Target, the bromodomain of BAZ1A: GGVHELSAFEQLVVELVRHDDSWPFLKLVSKIQVPDYYDIIKKPIALNIIREKVNKCEYKLASEFIDDIELMFSNCFEYNPRNTSEAKAGTRLQAFFHIQAQKL

Starting antibody Fv, numbered sequentially along each chain, with HC (heavy) and LC (light) distinguishing its residues from the target's: VH: QVQLVESGGGVVQPGRSLRLSCAASGFTFSSYAMHWVRQAPGKGLEWVAVISYEGSDKYSVDSVKGRFTISRDNSKNTLFLQMNSLRAEDTAVYYCARKPYYSRGTYFDPWGQGTTVTVSS VL: QSVLTQPPSVSAAPGQKVTISCSGSSSNIGNEFVSWYQQLPGTAPKLLIYYNNKRPSGIPDRFSGSKSGTSTTLGITGLQTGDEADYYCATWDDSLDAYVFGGGTKLTVL

The two are predicted to dock like this:
Amino acid sequence: GGVHELSAFEQLVVELVRHDDSWPFLKLVSKIQVPDYYDIIKKPIALNIIREKVNKCEYKLASEFIDDIELMFSNCFEYNPRNTSEAKAGTRLQAFFHIQAQKL
Amino acid sequence: QVQLVESGGGVVQPGRSLRLSCAASGFTFSSYAMHWVRQAPGKGLEWVAVISYEGSDKYSVDSVKGRFTISRDNSKNTLFLQMNSLRAEDTAVYYCARKPYYSRGTYFDPWGQGTTVTVSS
Amino acid sequence: QSVLTQPPSVSAAPGQKVTISCSGSSSNIGNEFVSWYQQLPGTAPKLLIYYNNKRPSGIPDRFSGSKSGTSTTLGITGLQTGDEADYYCATWDDSLDAYVFGGGTKLTVL
């Protein structure tokens, strides 16, 4: 990615943060609040971290950006059972992401 | 029916130790993080400690750190709180509580009935 | 030393509405989900509200929760004498790395 792709990444992250179902993904899970999380999830990631990586131009390829977003959803589904509010929010936000990502 | 039943409270002198137990039933105990919350007489609720469902990660409030140790035995569906070097300010009803399995949000459901610890001379 | 501030007491007549406020900061209520607990005299706390405004099964809809900025409110309509209890707000605090409770509000139904 060039400057055009980085601007597109930022726009997409902003749309994800604004979405009603972003609440499980805005920041990293606290180890003290959820002491088992990091025993299960080895590559933690959240929208605030992804947004910072976009701002620092750390994504060289669109695939790297997409991989971090998909990792974020994969972590949610790995930790949370499918019938939980977190997993349902993840399903809806991922569907929204897939639609928005077509614009890349 | 999901139940949590605490035991092991009593009257002890300052500097002594007590071990509280919480017997769990009606759910898969090993799938949940477990907590202790206490309530001094006539006062509000204070979070004390949490333990991960495998028992490997433990955290406690600063006022009890180094004195209280939370532990669990998943084969017996039992949560423990080892309380050493007890002080008068540790006098409270002690509740065990379950945190639902979620990556976000904080709430406790259910709570046990509590067990009373009185630290006095 | 509660980081969440609640009024010590509120009162209202049967059938009326009451609200109980809970004030915090950006390190707790402003960034985290709130829960509310009812503690009837001589009993353990019982969950009333979670995720700011959701009710567990078995809690009637006359109990409601809301959150705005760094404050949250428990609403109770159609007051009954059986609602006489202590009420606590609770959340996570990022600065303390701890769960925190409000000081509690005693509701008297007269």

All structures and binding outcomes here are computed predictions, with no experiment behind them.

## Candidate 1

Problem: LC Asn31 grazes the target's Lys27, while LC Tyr51 rests against Trp23 and hydrogen-bonds to Glu86. Does LC N31D + LC Y51E give the target a stronger partner than the starting design?

Solution: Yes, a far stronger one is predicted, and it becomes the incumbent, the best design so far. LC Asp31 makes no lasting contact. LC Glu51 and LC Lys54 hydrogen-bond to Ser85, and LC Trp92 meets Ser30. These gains may outweigh placing LC Glu51 near the like-charged Glu86, though neither swap can be credited alone.

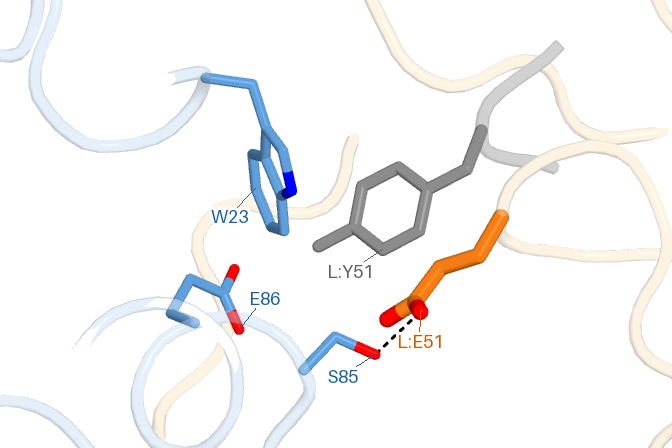
LC Y51E beside Trp23, Ser85 and Glu86, with the old side chain gray, the new one orange and target residues blue. Only one of the repeated predictions is pictured each time, with dashes for its possible hydrogen bonds; some don't hold up in repeat predictions, and the text doesn't count them.

## Candidate 2

Problem: HC Ser56 brushes Asp39, and LC Glu32 forms a salt bridge with Lys27 and a hydrogen bond with Gln33. Does HC S56K + LC E32H loosen the binder's hold?

Solution: No, the modelled hold is about the same, and the incumbent stays. HC Lys56 only grazes Asp39, and LC His32 only grazes Gln33. A new salt bridge between HC Asp57 and Lys31 may offset the one lost.

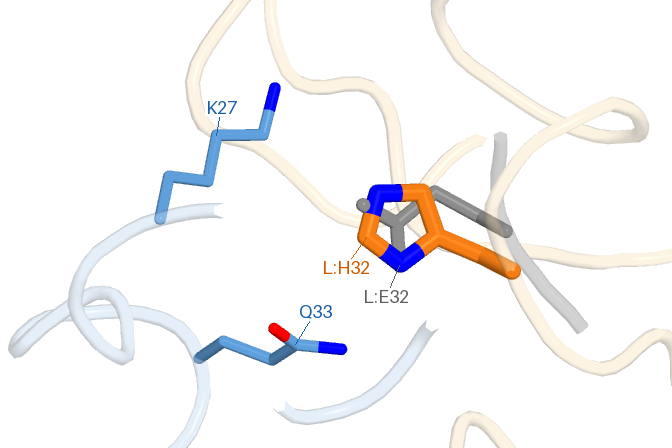
LC E32H with the target's Lys27 and Gln33.

## Candidate 3

Problem: HC Glu54 lies near Asp39, another acid, and HC Tyr107 has no stable target contact. How does HC E54S + HC Y107W affect the favourability of binding?

Solution: It is predicted to be essentially unaffected, so neither swap is kept. HC Ser54 removes a like-charge pairing, and HC Trp107 makes no lasting contact. Losses elsewhere, including HC Arg104's backbone hydrogen bond to Glu86, may cancel any relief.

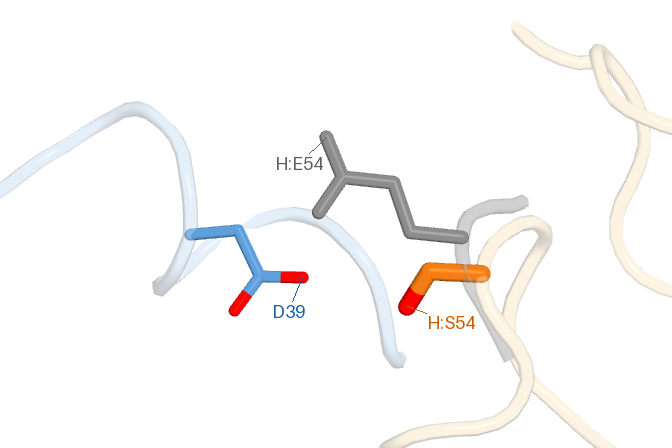
HC E54S with the target's Asp39.

## Candidate 4

Problem: HC Ser56, in CDR-H2, scarcely reaches Asp39. Does HC S56K alone make a stronger partner?

Solution: No, an equivalent one is predicted, and the incumbent stands. Despite its opposite charge, the lysine hardly engages Asp39, which may be why little changes.

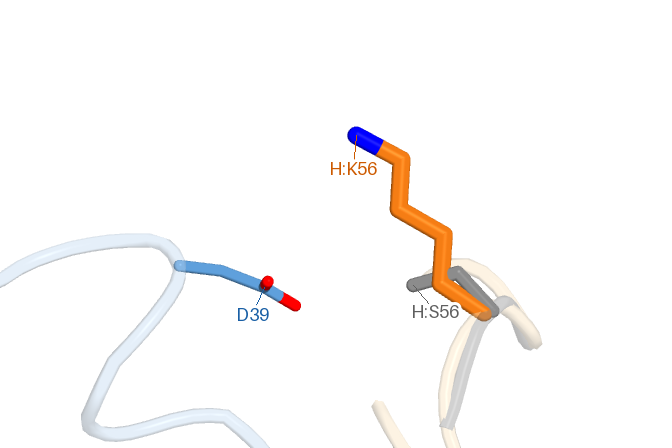
HC S56K with the target's Asp39.

## Candidate 5

Problem: HC Glu54 sits near Asp39. In CDR-H3, HC Tyr101 has no steady partner and HC Gly105 skims Glu86. Does HC E54K + HC Y101S + HC G105A reduce the hold?

Solution: No, the computed hold becomes firmer, and all three swaps carry forward. Their own contacts are faint: HC Lys54 with Asp36, HC Ser101 with Tyr79, and HC Ala105 with Gln33 and Glu86. Nearby, HC Tyr102 meets Thr84, HC Ser103 gains a backbone hydrogen bond to Asn80, and HC Arg104 reaches Trp23. Less repulsion and a better-seated loop could both contribute.

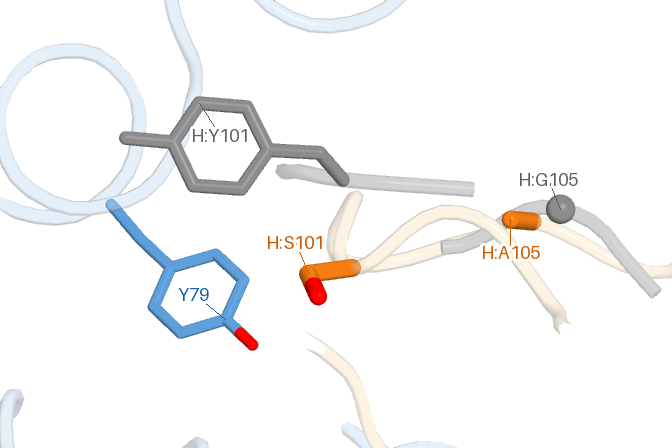
HC Y101S + HC G105A with the target's Tyr79.

## Candidate 6

Problem: HC Ala33 lies against Pro35, and LC Asp31 lightly touches Lys27. What does HC A33S + LC D31E do to the favourability of binding?

Solution: It stays about level in the prediction, and the incumbent remains. HC Ser33 keeps the Pro35 contact, and the longer LC Glu31 forms a salt bridge with Lys27. The contacts do not explain why that brings no gain.

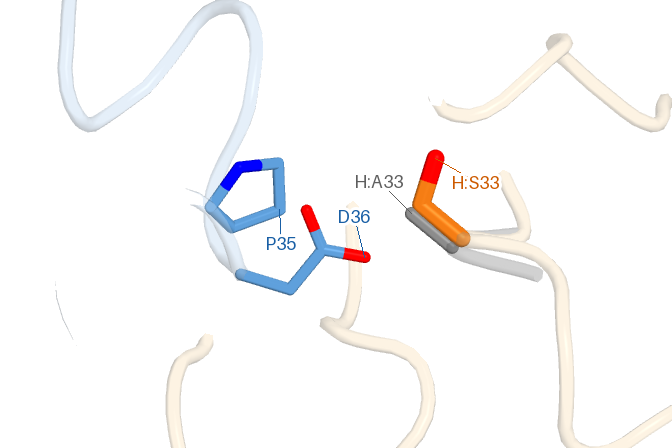
HC A33S with the target's Pro35 and Asp36.

## Candidate 7

Problem: HC Asp57 forms a salt bridge with Lys31 but also lies close to Asp39. Does HC D57S offer the target a stronger partner?

Solution: No, a comparable one is expected, and the swap is dropped. HC Ser57 just brushes Pro35, while HC Ser56 gains a hydrogen bond to Asp39. Removing an attraction and a repulsion together plausibly evens out.

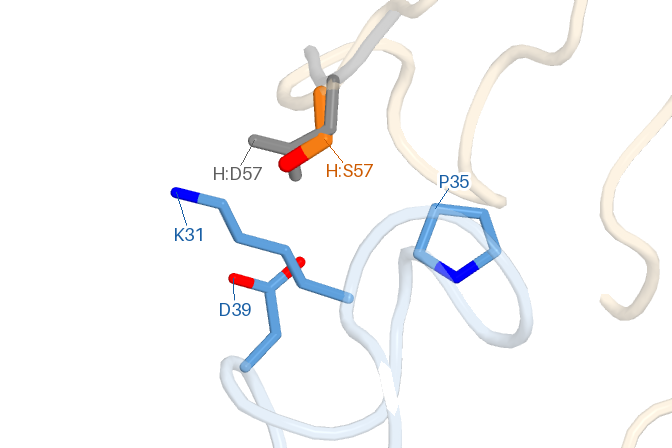
HC D57S with the target's Lys31, Pro35 and Asp39.

## Candidate 8

Problem: In CDR-L1, LC Asp31 grazes Lys27 and LC Phe33 leans on Trp23. Does LC D31N + LC F33Y weaken the hold?

Solution: Yes, the predicted hold is reduced, so the incumbent stays. LC Tyr33 still meets Trp23, but LC Asn31 has no lasting contact and LC Asp94 stops packing against Lys27. The cost may come from less negative charge near Lys27 or from the added hydroxyl; this pair cannot separate them.

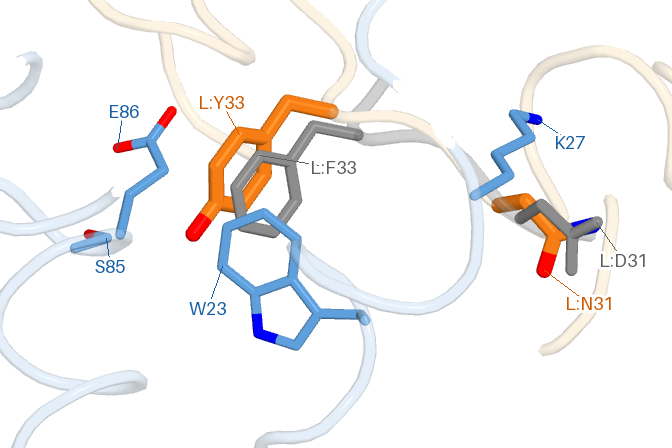
LC D31N + LC F33Y with the target's Trp23, Lys27, Ser85 and Glu86.

## Candidate 9

Problem: HC Ser103 nestles against Tyr37 and Tyr79 and hydrogen-bonds to Asn80 through both backbone and side chain. How does HC S103R affect the favourability of binding?

Solution: It goes down in the model, and the swap is discarded. The arginine hydrogen-bonds to the Pro24 backbone and lies against Pro24, Val29, Tyr79 and Glu86. It keeps the backbone bond to Asn80 but loses the side-chain bond and the Tyr37 contact, suggesting that a small polar residue fits better.

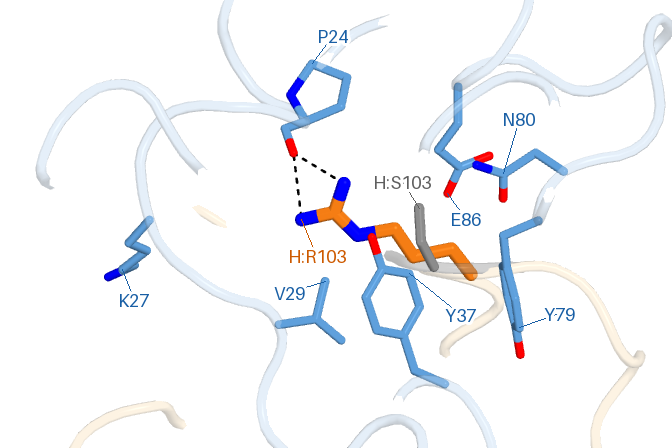
HC S103R among the target's Pro24, Val29, Tyr37, Tyr79, Asn80 and Glu86.

## Candidate 10

Problem: HC Ser56 still skims Asp39, and LC Glu32 now only brushes Lys27 and Gln33. On this incumbent, does HC S56K + LC E32H make a stronger partner?

Solution: Yes, a stronger partner is predicted, and both swaps are kept. HC Lys56 forms a salt bridge with Asp39, while LC His32 grazes Gln33. The same pair is neutral in candidate 2. The difference may be that LC Glu32 now has no salt bridge to lose, and HC Glu54 is no longer there to compete for the lysine.

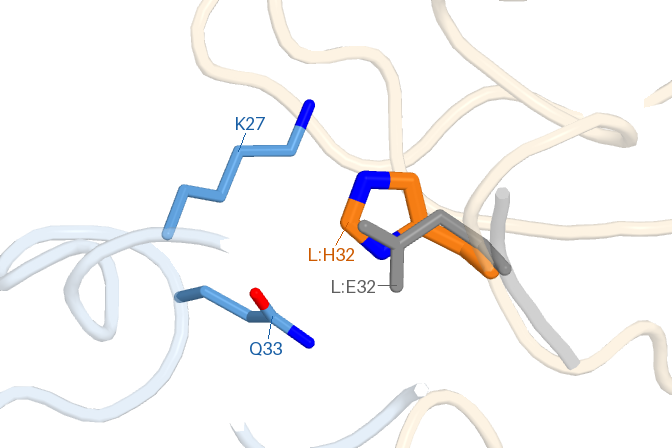
LC E32H with the target's Lys27 and Gln33.

## Candidate 11

Problem: HC Lys54 scarcely touches Asp36, HC Tyr107 has no stable contact, and LC Asp31 now lies against Lys27 in a salt bridge. Does HC K54S + HC Y107H + LC D31N loosen the hold?

Solution: No, the computed hold is much the same, and the incumbent stands. HC Ser54 grazes Asp36, and neither HC His107 nor LC Asn31 makes steady contact. The lost salt bridge seems dispensable here, unless the other swaps compensate.

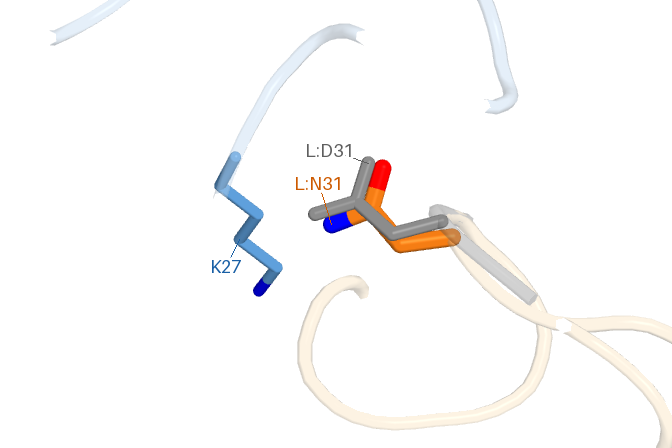
LC D31N with the target's Lys27.

## Candidate 12

Problem: HC Tyr102, in CDR-H3, rests on Pro81 and Thr84. How does the favourability of binding respond to HC Y102S?

Solution: It is predicted to go up slightly, making this the incumbent. The serine gives up Pro81, keeps Thr84 and hydrogen-bonds to Glu86. HC Ser103 adds a backbone hydrogen bond to Glu86, and HC Tyr53 bonds to Tyr79. The smaller side chain probably lets the loop's polar groups approach Glu86.

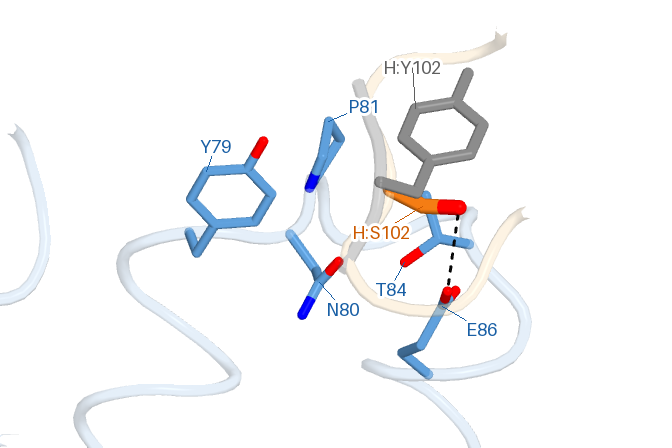
HC Y102S with the target's Tyr79, Asn80, Pro81, Thr84 and Glu86.

## Candidate 13

Problem: LC Phe33 contacts Trp23, and LC Tyr99 lies against Gln33 and hydrogen-bonds to its backbone. Does LC F33G + LC Y99Q yield a stronger partner?

Solution: No, the model gives a roughly equivalent one, and neither swap is kept. Both positions lose steady contact with the target. However, HC Lys99 and HC Ala105 pick up hydrogen bonds to Gln33, and HC Trp47 meets Ile32, so the heavy chain may make up the loss.

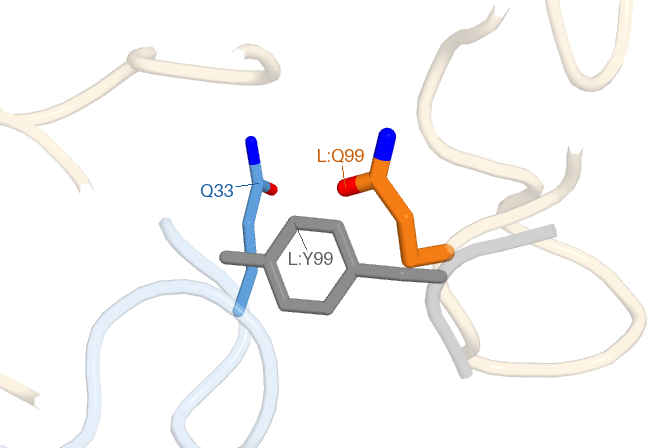
LC Y99Q with the target's Gln33.

## Candidate 14

Problem: HC Arg104 lies along Trp23, Pro24, Val29 and Glu86. It hydrogen-bonds to the backbones of Pro24 and Lys27, and through its own backbone to Glu86. Does HC R104I reduce the hold?

Solution: Yes, a weaker hold is predicted, and the arginine stays. The isoleucine contacts Val29, Val34, Tyr37, Tyr79 and Glu86, and its backbone bonds to Asn80. Its side chain cannot donate hydrogen bonds, and nonpolar packing apparently does not replace them. The salt bridge from HC Asp57 to Lys31 also disappears.

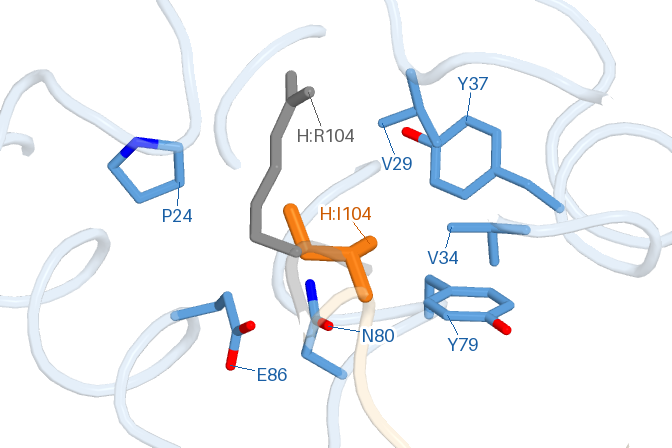
HC R104I among the target's Pro24, Val29, Val34, Tyr37, Tyr79, Asn80 and Glu86.

## The final design

Candidate 12 is the best overall, with predicted binding far better than the start. It carries HC E54K + S56K + Y101S + Y102S + G105A and LC N31D + E32H + Y51E.

Its sequence: VH: QVQLVESGGGVVQPGRSLRLSCAASGFTFSSYAMHWVRQAPGKGLEWVAVISYKGKDKYSVDSVKGRFTISRDNSKNTLFLQMNSLRAEDTAVYYCARKPSSSRATYFDPWGQGTTVTVSS VL: QSVLTQPPSVSAAPGQKVTISCSGSSSNIGDHFVSWYQQLPGTAPKLLIYENNKRPSGIPDRFSGSKSGTSTTLGITGLQTGDEADYYCATWDDSLDAYVFGGGTKLTVL

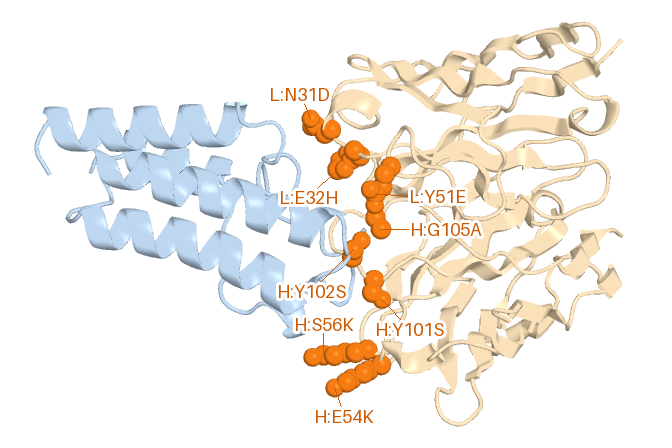
The final complex, with the target pale blue, the binder pale orange and side chains that differ from the start as orange spheres.

## What the target wants

The clearest evidence comes from single swaps in CDR-H3. The predictions favour a small hydrogen-bonding residue at HC 103, beside Tyr37, Tyr79 and Asn80, and arginine at HC 104 to reach the backbones of Pro24 and Lys27. They slightly prefer serine to tyrosine at HC 102, near Glu86.

Around that loop, the favoured designs place HC Lys56 by Asp39, offer Ser85 hydrogen bonds from LC Glu51 and LC Lys54, and face Lys27 with LC Asp31 and LC Asp94. The gains here come from grouped swaps, so individual shares are uncertain, and an extra salt bridge does not always help. HC Tyr53, HC Tyr59 and LC Trp92 supply aromatic packing along the stretch from Lys31 to Asp36, though no swap tests them. LC Phe33 and LC Tyr99 can be replaced together with little predicted effect.

The predictions argue against a bulky arginine at HC 103, a nonpolar isoleucine at HC 104, and the combination LC D31N + LC F33Y.